Substitutions in an antibody Fv directed at a Bdellovibrio cupredoxin-like protein

The target was an EfeO-type cupredoxin-like domain-containing protein from an unclassified Bdellovibrio, possibly just one domain of it.

Target sequence: MKKIFIALVAILNLQIAYAKDKPQTISLSVTENGFEPSEIKVKPGTHVILKVTRKTDQTCATEIQIKEKKIKQKLDKDKVATVDIGTLQKGDIRFACGMDMISGHIIAE

Starting Fv, with VH and VL each numbered sequentially: VH: QVQLKESGPGLVAPSQSLSITCTVSGFSLTYYSVHWVRQPPGKGLEWLGVITGGGSKNYNSALMSRLSINRDNSKSQVFLKLNSLQTDDTAIYYCARDPNPSPIGFGYWGQGTLVTVSA VL: DIQMTQSPASLSASVGETVTITCRASENINNMLAWYQHKQGKSPQLLVYNAKNLAEGVPSRFSGSGSGTQFSLKINSLQPEDFGSYYCQHKMKYPSTFGGGTKLEIK

Structure prediction before any mutation:
């Protein structure tokens, strides 16, 4: 009885740790209205991967930048760009077009 | 409620510097761009410059040697400084908010403050 | 820098008339154009964004059109409160310059 309970607790702890290490993939589009969504909420400690697709030529966002992470990446029309943000601490990460005219936020709280 | 309010000196002598403060409420300066626009008497609107949510700055090309824009995020204030004033710098000065994430245009404006440059 | 040429510089019209104001950009600005109304003693007010979209609270008698380098603001059935100055502005890149303005006066 006690040995089985200890083994079950250990298995549950490994599953919880495995789930916390898995990256969260978030889709992000660029439209004539800017970044969609423009606000993304995650839990602190989440590893975030953005899948970014520019769907229009009528935008300044032919490039995405995240200055806090030193990320700058071209967004070819109708092609998915994969942007690995890494593991986020509690706070607010701003992403913007290359000219810093439109933006969005990833909020870890 | 989103609000912007300009506070300036009113009357300034030529060759001196102009300092105007835009105090904002109802939004964070780190989320939204603030622009400066002026209108000289009898003339049209003139875009002066911007400070973005990310802190990037861009200026009117004709004024960039005399113009600077700074902010204090903790005080919700944006500052305009224009050096080496001339009488044709007389204008009503406005601050305005550019909404993010969309490039909608300036939906929120301050009331404006008149600055007269005269001896 | 992108130059915005606005015409006419002034326009006289009567209440009930329809008027059109034009704006030309020196290079392609896609649909990234805004229209503003500015009355003496007041702050400018946004009328149209993205060339064609009415801002909140703007009467449907206002409409914007165009893309690329040629744009128009149309005001149907002019009302007394529509007299004042009108400005276009591009938002394609910085500097985000204004047109020279159109003063709309009662005839």
């Amino acid at each position: 009885m006690k040995k089985i309970f200890i083994a079950l607790v250990a298995i549950l702890n490994l599953q919880i740790a495995y789930a916390k290490d898995k990256p969260q993939t978030i889709s992000l589009s660029v439209t004539e209205n800017g970044f969609e969504p423009s606000e993304i909420k995650v839990k602190p400690g989440t590893h975030v991967i953005l899948k970014v697709t520019r769907k229009t030529d009528q935008t300044c966002a032919t490039e995405i930048q995240i200055k806090e992470k030193k990320i700058k990446q071209k967004l070819d029309k109708d092609k998915v760009a994969t942007v690995d943000i890494g593991t986020l601490q509690k706070g607010d990460i701003r992403f913007a077009c290359g000219m810093d005219m439109i933006s969005g936020h990833i909020i870890a709280e | 409620q989103v609000q912007l309010k300009e506070s300036g000196p009113g009357l300034v002598a030529p060759s001196q510097s102009l300092s105007i403060t835009c105090t904002v409420s109802g939004f964070s300066l780190t989320y939204y761009s603030v622009h400066w626009v002026r209108q000289p008497p009898g003339k049209g609107l003139e875009w002066l410059g911007v400070i973005t949510g990310g802190g990037s700055k861009n200026y009117n090309s004709a004024l960039m040697s005399r113009l600077s824009i700074n902010r204090d995020n903790s005080k919700s204030q944006v500052f305009l400084k224009l050096n080496s004033l001339q009488t044709d710098d007389t204008a009503i000065y406005y601050c305005a908010r550019d909404p993010n994430p969309s490039p909608i245009g300036f939906g929120y404006w301050g009331q404006g403050t008149l600055v007269t440059v005269s001896a | 820098d992108i130059q915005m040429t606005q015409s006419p510089a002034s326009l006289s019209a009567s209440v009930g008339e329809t008027v059109t104001i034009t704006c030309r950009a020196s290079e392609n600005i896609n649909n990234m154009l805004a229209w503003y109304q500015h009355k003496q003693g007041k702050s400018p007010q946004l009328l149209v964004y993205n060339a064609k979209n009415l801002a909140e609270g703007v009467p449907s008698r206002f409409s914007g059109s165009g893309s690329g380098t040629q744009f128009s603001l149309k005001i149907n059935s002019l009302q007394p409160e529509d007299f004042g100055s009108y400005y276009c502005q591009h938002k394609m890149k910085y500097p985000s310059t204004f047109g020279g303005g159109t003063k709309l006066e009662i005839k």

All structures and changes in binding described here were predicted by computation, not measured.

VH G53E, in CDR-H2, was predicted to be severely damaging. The glycine had only grazed target R94, and with glutamate no reliable complex could be modelled. Despite the nearby positive charge, there may have been no room for a side chain.

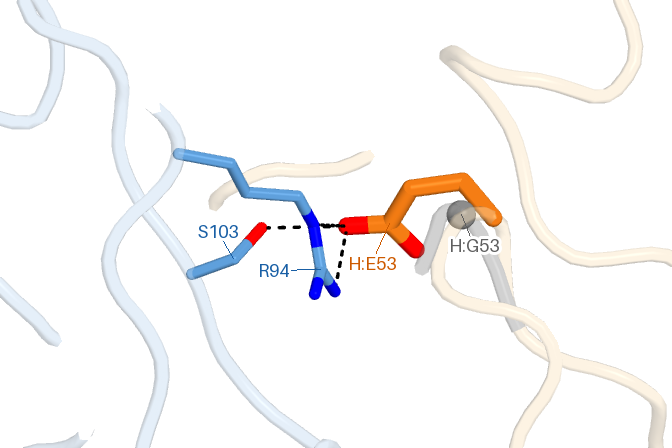
VH G53E beside target R94 and S103, with the old residue gray, the new one orange and the target blue. Here and below, any dashes link polar atoms that lie close in one sampled model; only those that persist from model to model count as bonds in the text.

The prediction for VH Y31H, in CDR-H1, was also very damaging. Tyrosine had hydrogen-bonded to target D92 and packed against H105, whereas histidine yielded no trustworthy binding geometry. The shorter residue perhaps could not serve both partners.

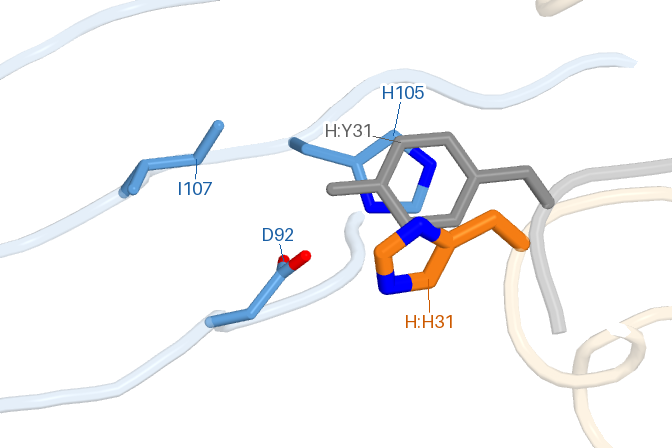
VH Y31H with target D92, H105 and I107.

Together, VH N100Y + VH P103S + VL N50A were predicted to be highly damaging. VH P103 had rested on target I102, VL N50 had brushed target E32, and VH N100 had lacked a steady partner. The altered Fv could not be placed with confidence, and no single substitution could be blamed.

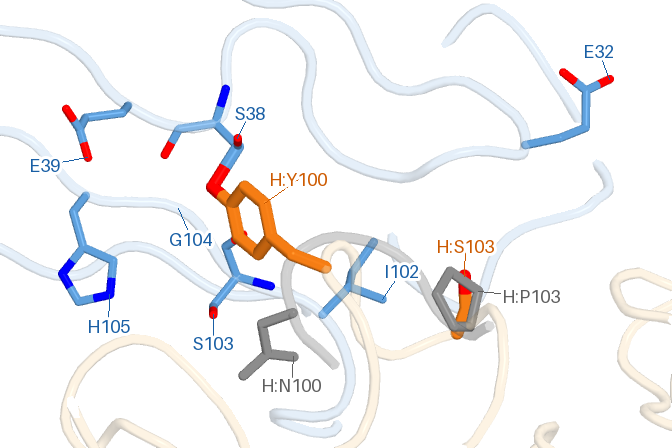
VH N100Y and VH P103S near target E32, S38, I102 and S103.

VL N31D, in CDR-L1, was predicted to be damaging. Asparagine had hydrogen-bonded to and packed against target Q58, but aspartate held no lasting contact. Negative charge probably suited this surface poorly, given the target's acidic E32 and D57.

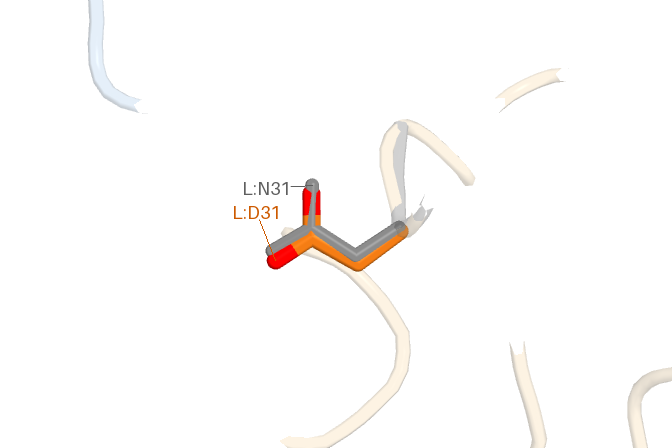
VL N31D, with the old binder overlaid on the new pose and no target residue near enough to draw.

In CDR-L3, VL Y94I was damaging in the prediction. Tyrosine had lain against target M101, while isoleucine touched both M99 and M101. The extra partner brought no benefit, suggesting that a flat aromatic ring fitted the methionine better than a branched chain.

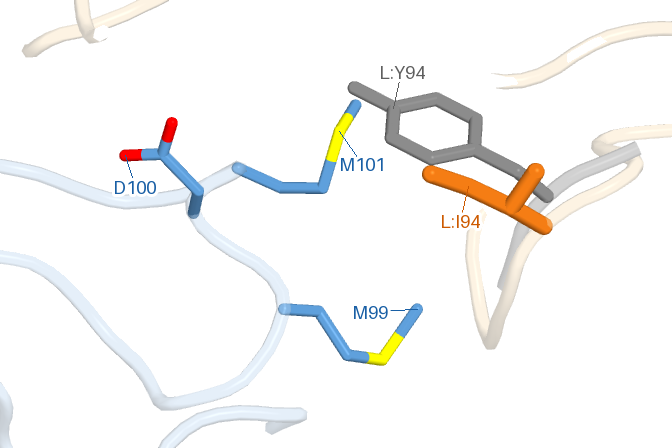
VL Y94I with target M99, D100 and M101.

VL N30K was predicted to be advantageous and became the working design. Lysine kept the asparagine's hydrogen bond to the target D57 backbone and its packing on Q58, and added a bond to the T59 backbone. Its long, flexible side chain plausibly reached more of this loop's carbonyl oxygens.

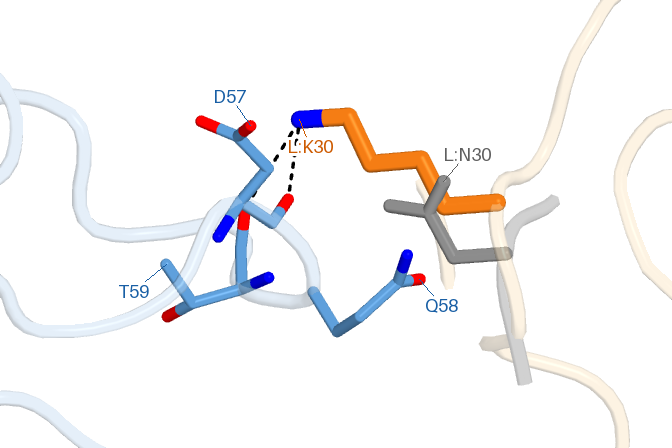
VL N30K with target D57, Q58 and T59.

Against this working design, VH G54Q was predicted to be strongly damaging. Glycine had scarcely met target R94 and D100, whereas glutamine packed against both and against K67. VH T30 and Y31 gained contacts, but VH S56 lost its hydrogen bond to target D100. The added bulk may have pushed CDR-H2 out of position.

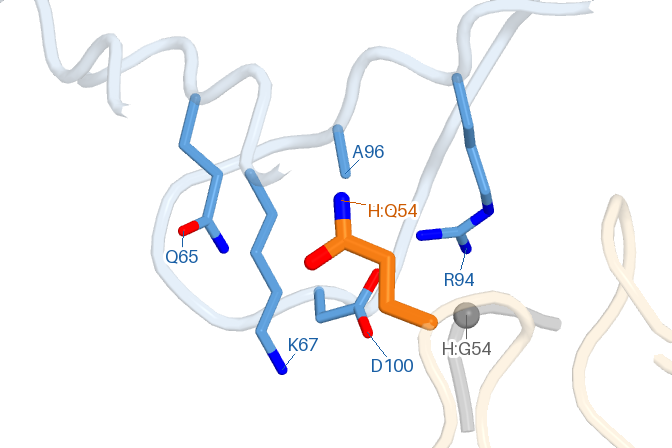
VH G54Q among target K67, R94 and D100.

The combination VH G54Y + VH P101G + VL M32Y was likewise predicted to be very damaging. VH Y54 made extensive contacts around target Q65, K67, R94 and D100. VH G101 exchanged packing on target S38 for backbone bonds with F35 and S103. VL Y32 bonded to the target backbone from Q58 to C60, where methionine had packed on T59 and C60.

However, VH S56 lost its bonds to target K67 and D100, and VL N31 lost its backbone bond to Q58. The new contacts apparently failed to compensate. This fitted crowding at VH 54, although the three effects could not be separated.

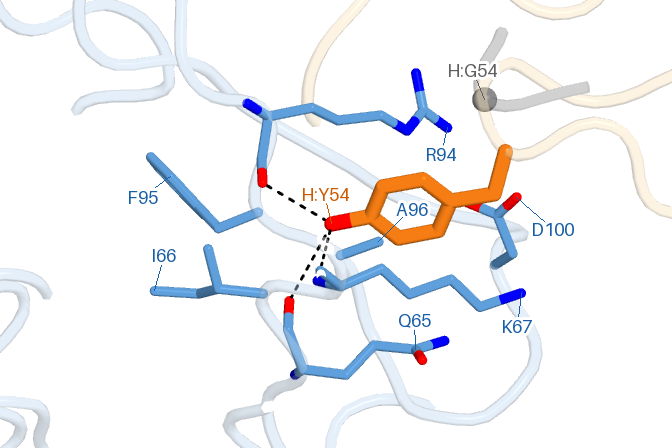
VH G54Y with target Q65, K67, R94, A96 and D100.

VH P101I, in CDR-H3, was predicted to be tolerated, with no clear gain, and was not kept. Isoleucine packed on target S38 as proline had, so the proline ring appeared dispensable.

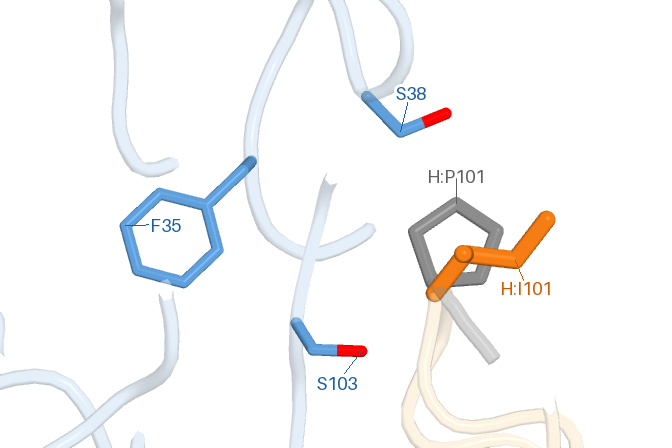
VH P101I with target F35, S38 and S103.

For VH Y31F + VH T52Y + VH S56D, the predicted result was severely damaging. VH F31 packed on target D92, R94 and H105 and bonded to S103 through its backbone, but lacked the hydroxyl for D92. VH Y52 still packed on target D100 but lost the threonine's hydrogen bond. VH D56 replaced the serine's two hydrogen bonds with a salt bridge to target K67, while placing negative charge beside D100. Any of these changes could have contributed.

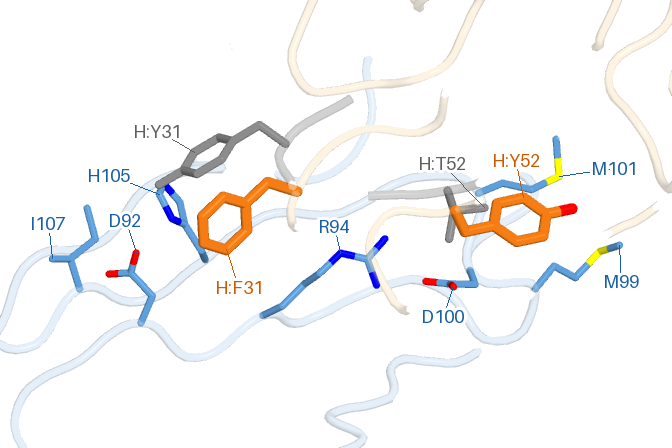
VH Y31F and VH T52Y near target D92, R94, D100 and H105.

VL N31I proved advantageous in the prediction and joined VL N30K in the working design. The hydrogen bond to target Q58 survived because it came from the binder's backbone. Isoleucine also kept the packing on Q58 and extended it to target E32. The position seemed to reward uncharged bulk, which can rest against the hydrocarbon portions of polar side chains.

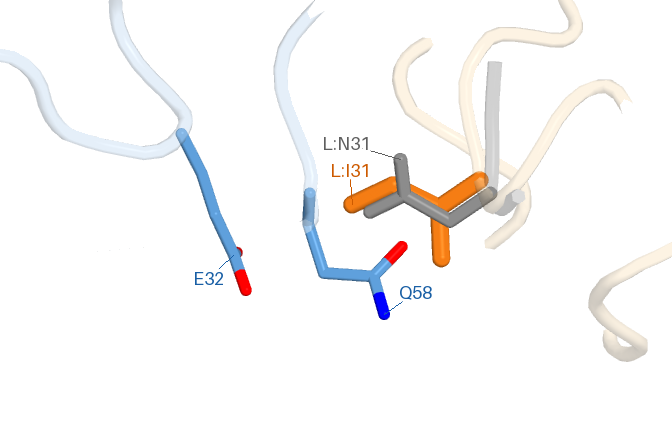
VL N31I with target E32 and Q58.

A damaging effect was predicted for VH Y31E. Glutamate still packed on target H105, but the tyrosine's hydrogen bond to D92 gave way to two neighboring negative charges. Repulsion and the missing hydroxyl were likely causes.

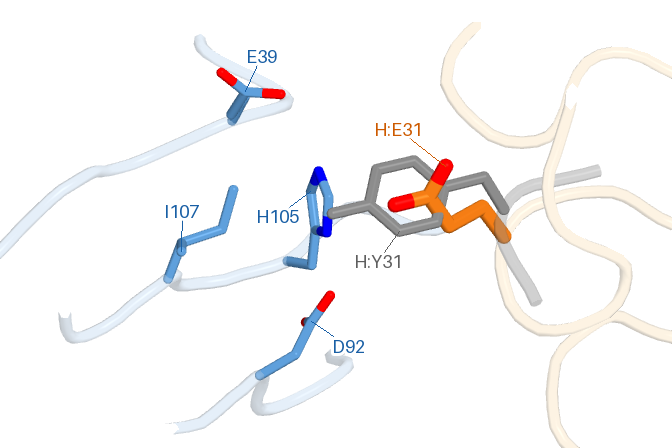
VH Y31E with target D92, H105 and I107.

VH S33N + VH S102G + VL Y94F was predicted to be advantageous, and all three entered the working design. Neither serine had held a steady contact. Now VH N33 hydrogen-bonded to the backbone of target M101, and VH G102 formed a backbone-to-backbone bond with target N33, perhaps helped by glycine's flexibility. VL F94 packed on target M101 as tyrosine had. The new bonds offered a plausible explanation, but the gain could be credited only to the set.

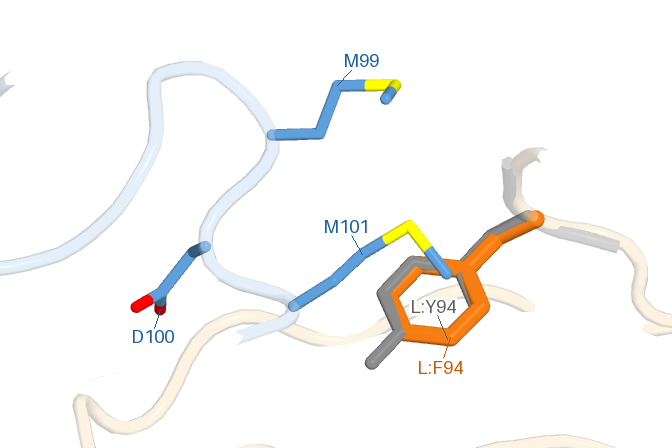
VL Y94F with target M99, D100 and M101.

VH T52D was predicted to be highly damaging. Threonine had hydrogen-bonded to target D100, whereas aspartate brought a like charge close to it while forming a salt bridge with K67. VH S56 lost its hold on target D100, and VH N33 lost its bond to the M101 backbone. The salt bridge seemingly could not offset the disruption of this network.

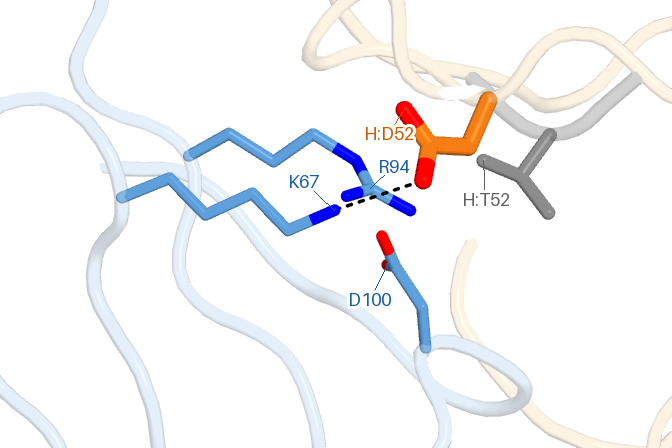
VH T52D with target K67, R94 and D100.

With VL S96F, the prediction was a tolerated change, and it was not retained. Serine had hardly reached target M101, while phenylalanine packed on M99 and M101. VH N33 and VL F94 also gained methionine packing. The contacts did not explain why no benefit followed.

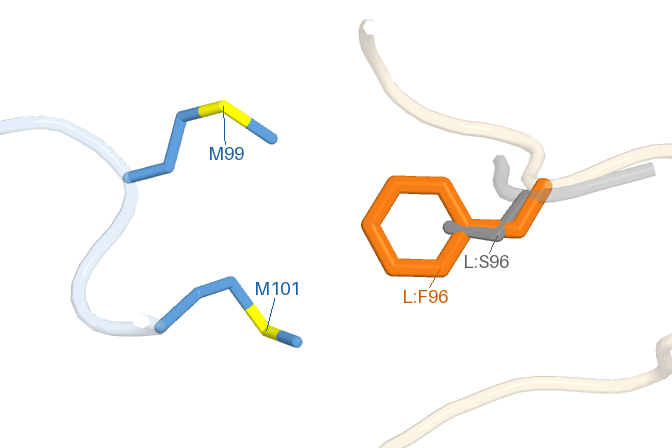
VL S96F with target M99 and M101.

VH K57T was predicted to be neutral and was also left out. Neither lysine nor threonine made steady contact with the target, consistent with a position outside the interface.

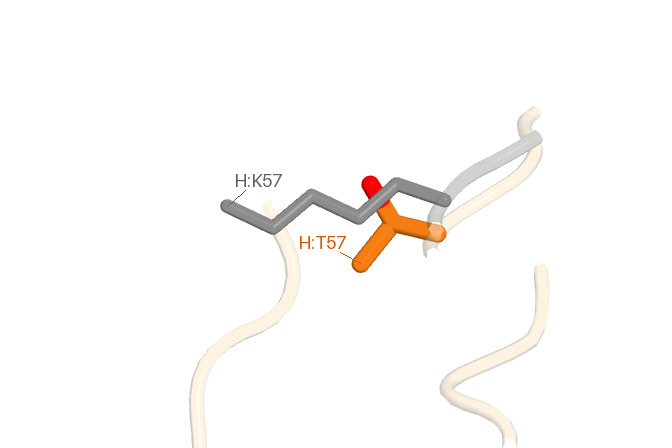
VH K57T, with no target residue close enough to be shown.

The best design therefore carried VH S33N + VH S102G + VL N30K + VL N31I + VL Y94F. Its interface was modelled with confidence, and its predicted binding was far better than that of the starting Fv.

Final sequence: VH: QVQLKESGPGLVAPSQSLSITCTVSGFSLTYYNVHWVRQPPGKGLEWLGVITGGGSKNYNSALMSRLSINRDNSKSQVFLKLNSLQTDDTAIYYCARDPNPGPIGFGYWGQGTLVTVSA VL: DIQMTQSPASLSASVGETVTITCRASENIKIMLAWYQHKQGKSPQLLVYNAKNLAEGVPSRFSGSGSGTQFSLKINSLQPEDFGSYYCQHKMKFPSTFGGGTKLEIK

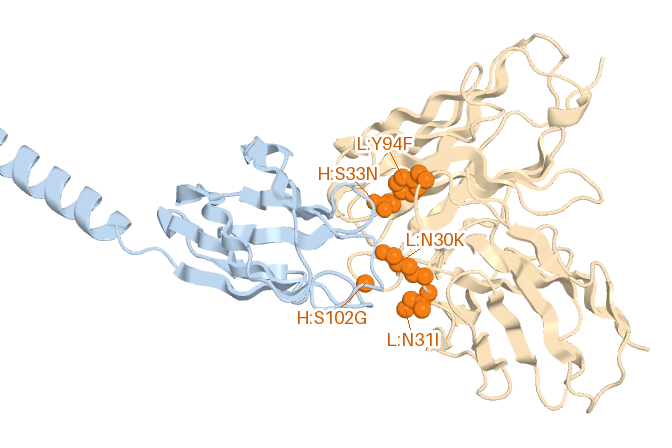
The final complex, with the target pale blue, the Fv pale orange and side chains that differ from the start as orange spheres.

On VH, the predictions favored tyrosine at 31, bridging target D92 and H105, and small neutral hydroxyl residues at 52 and 56, engaging target D100 and, from 56, K67. Asparagine at VH 33 and glycine at VH 102, favored as part of a set, supplied bonds to the target backbone. On VL, they favored lysine at 30 for the backbone of target D57 and T59, isoleucine at 31 against E32 and Q58, and an aromatic ring at 94 against M101. VL M32 and K93 provided further packing on target T59, C60 and M99.

The predictions disfavored acidic residues at VH 31, VH 52 and VL 31, and every tested replacement of the glycines at VH 53 and 54. Additional contacts alone were a poor guide: each modelled complex that lost the bond between VH S56 and target D100 fared much worse, whatever it gained elsewhere.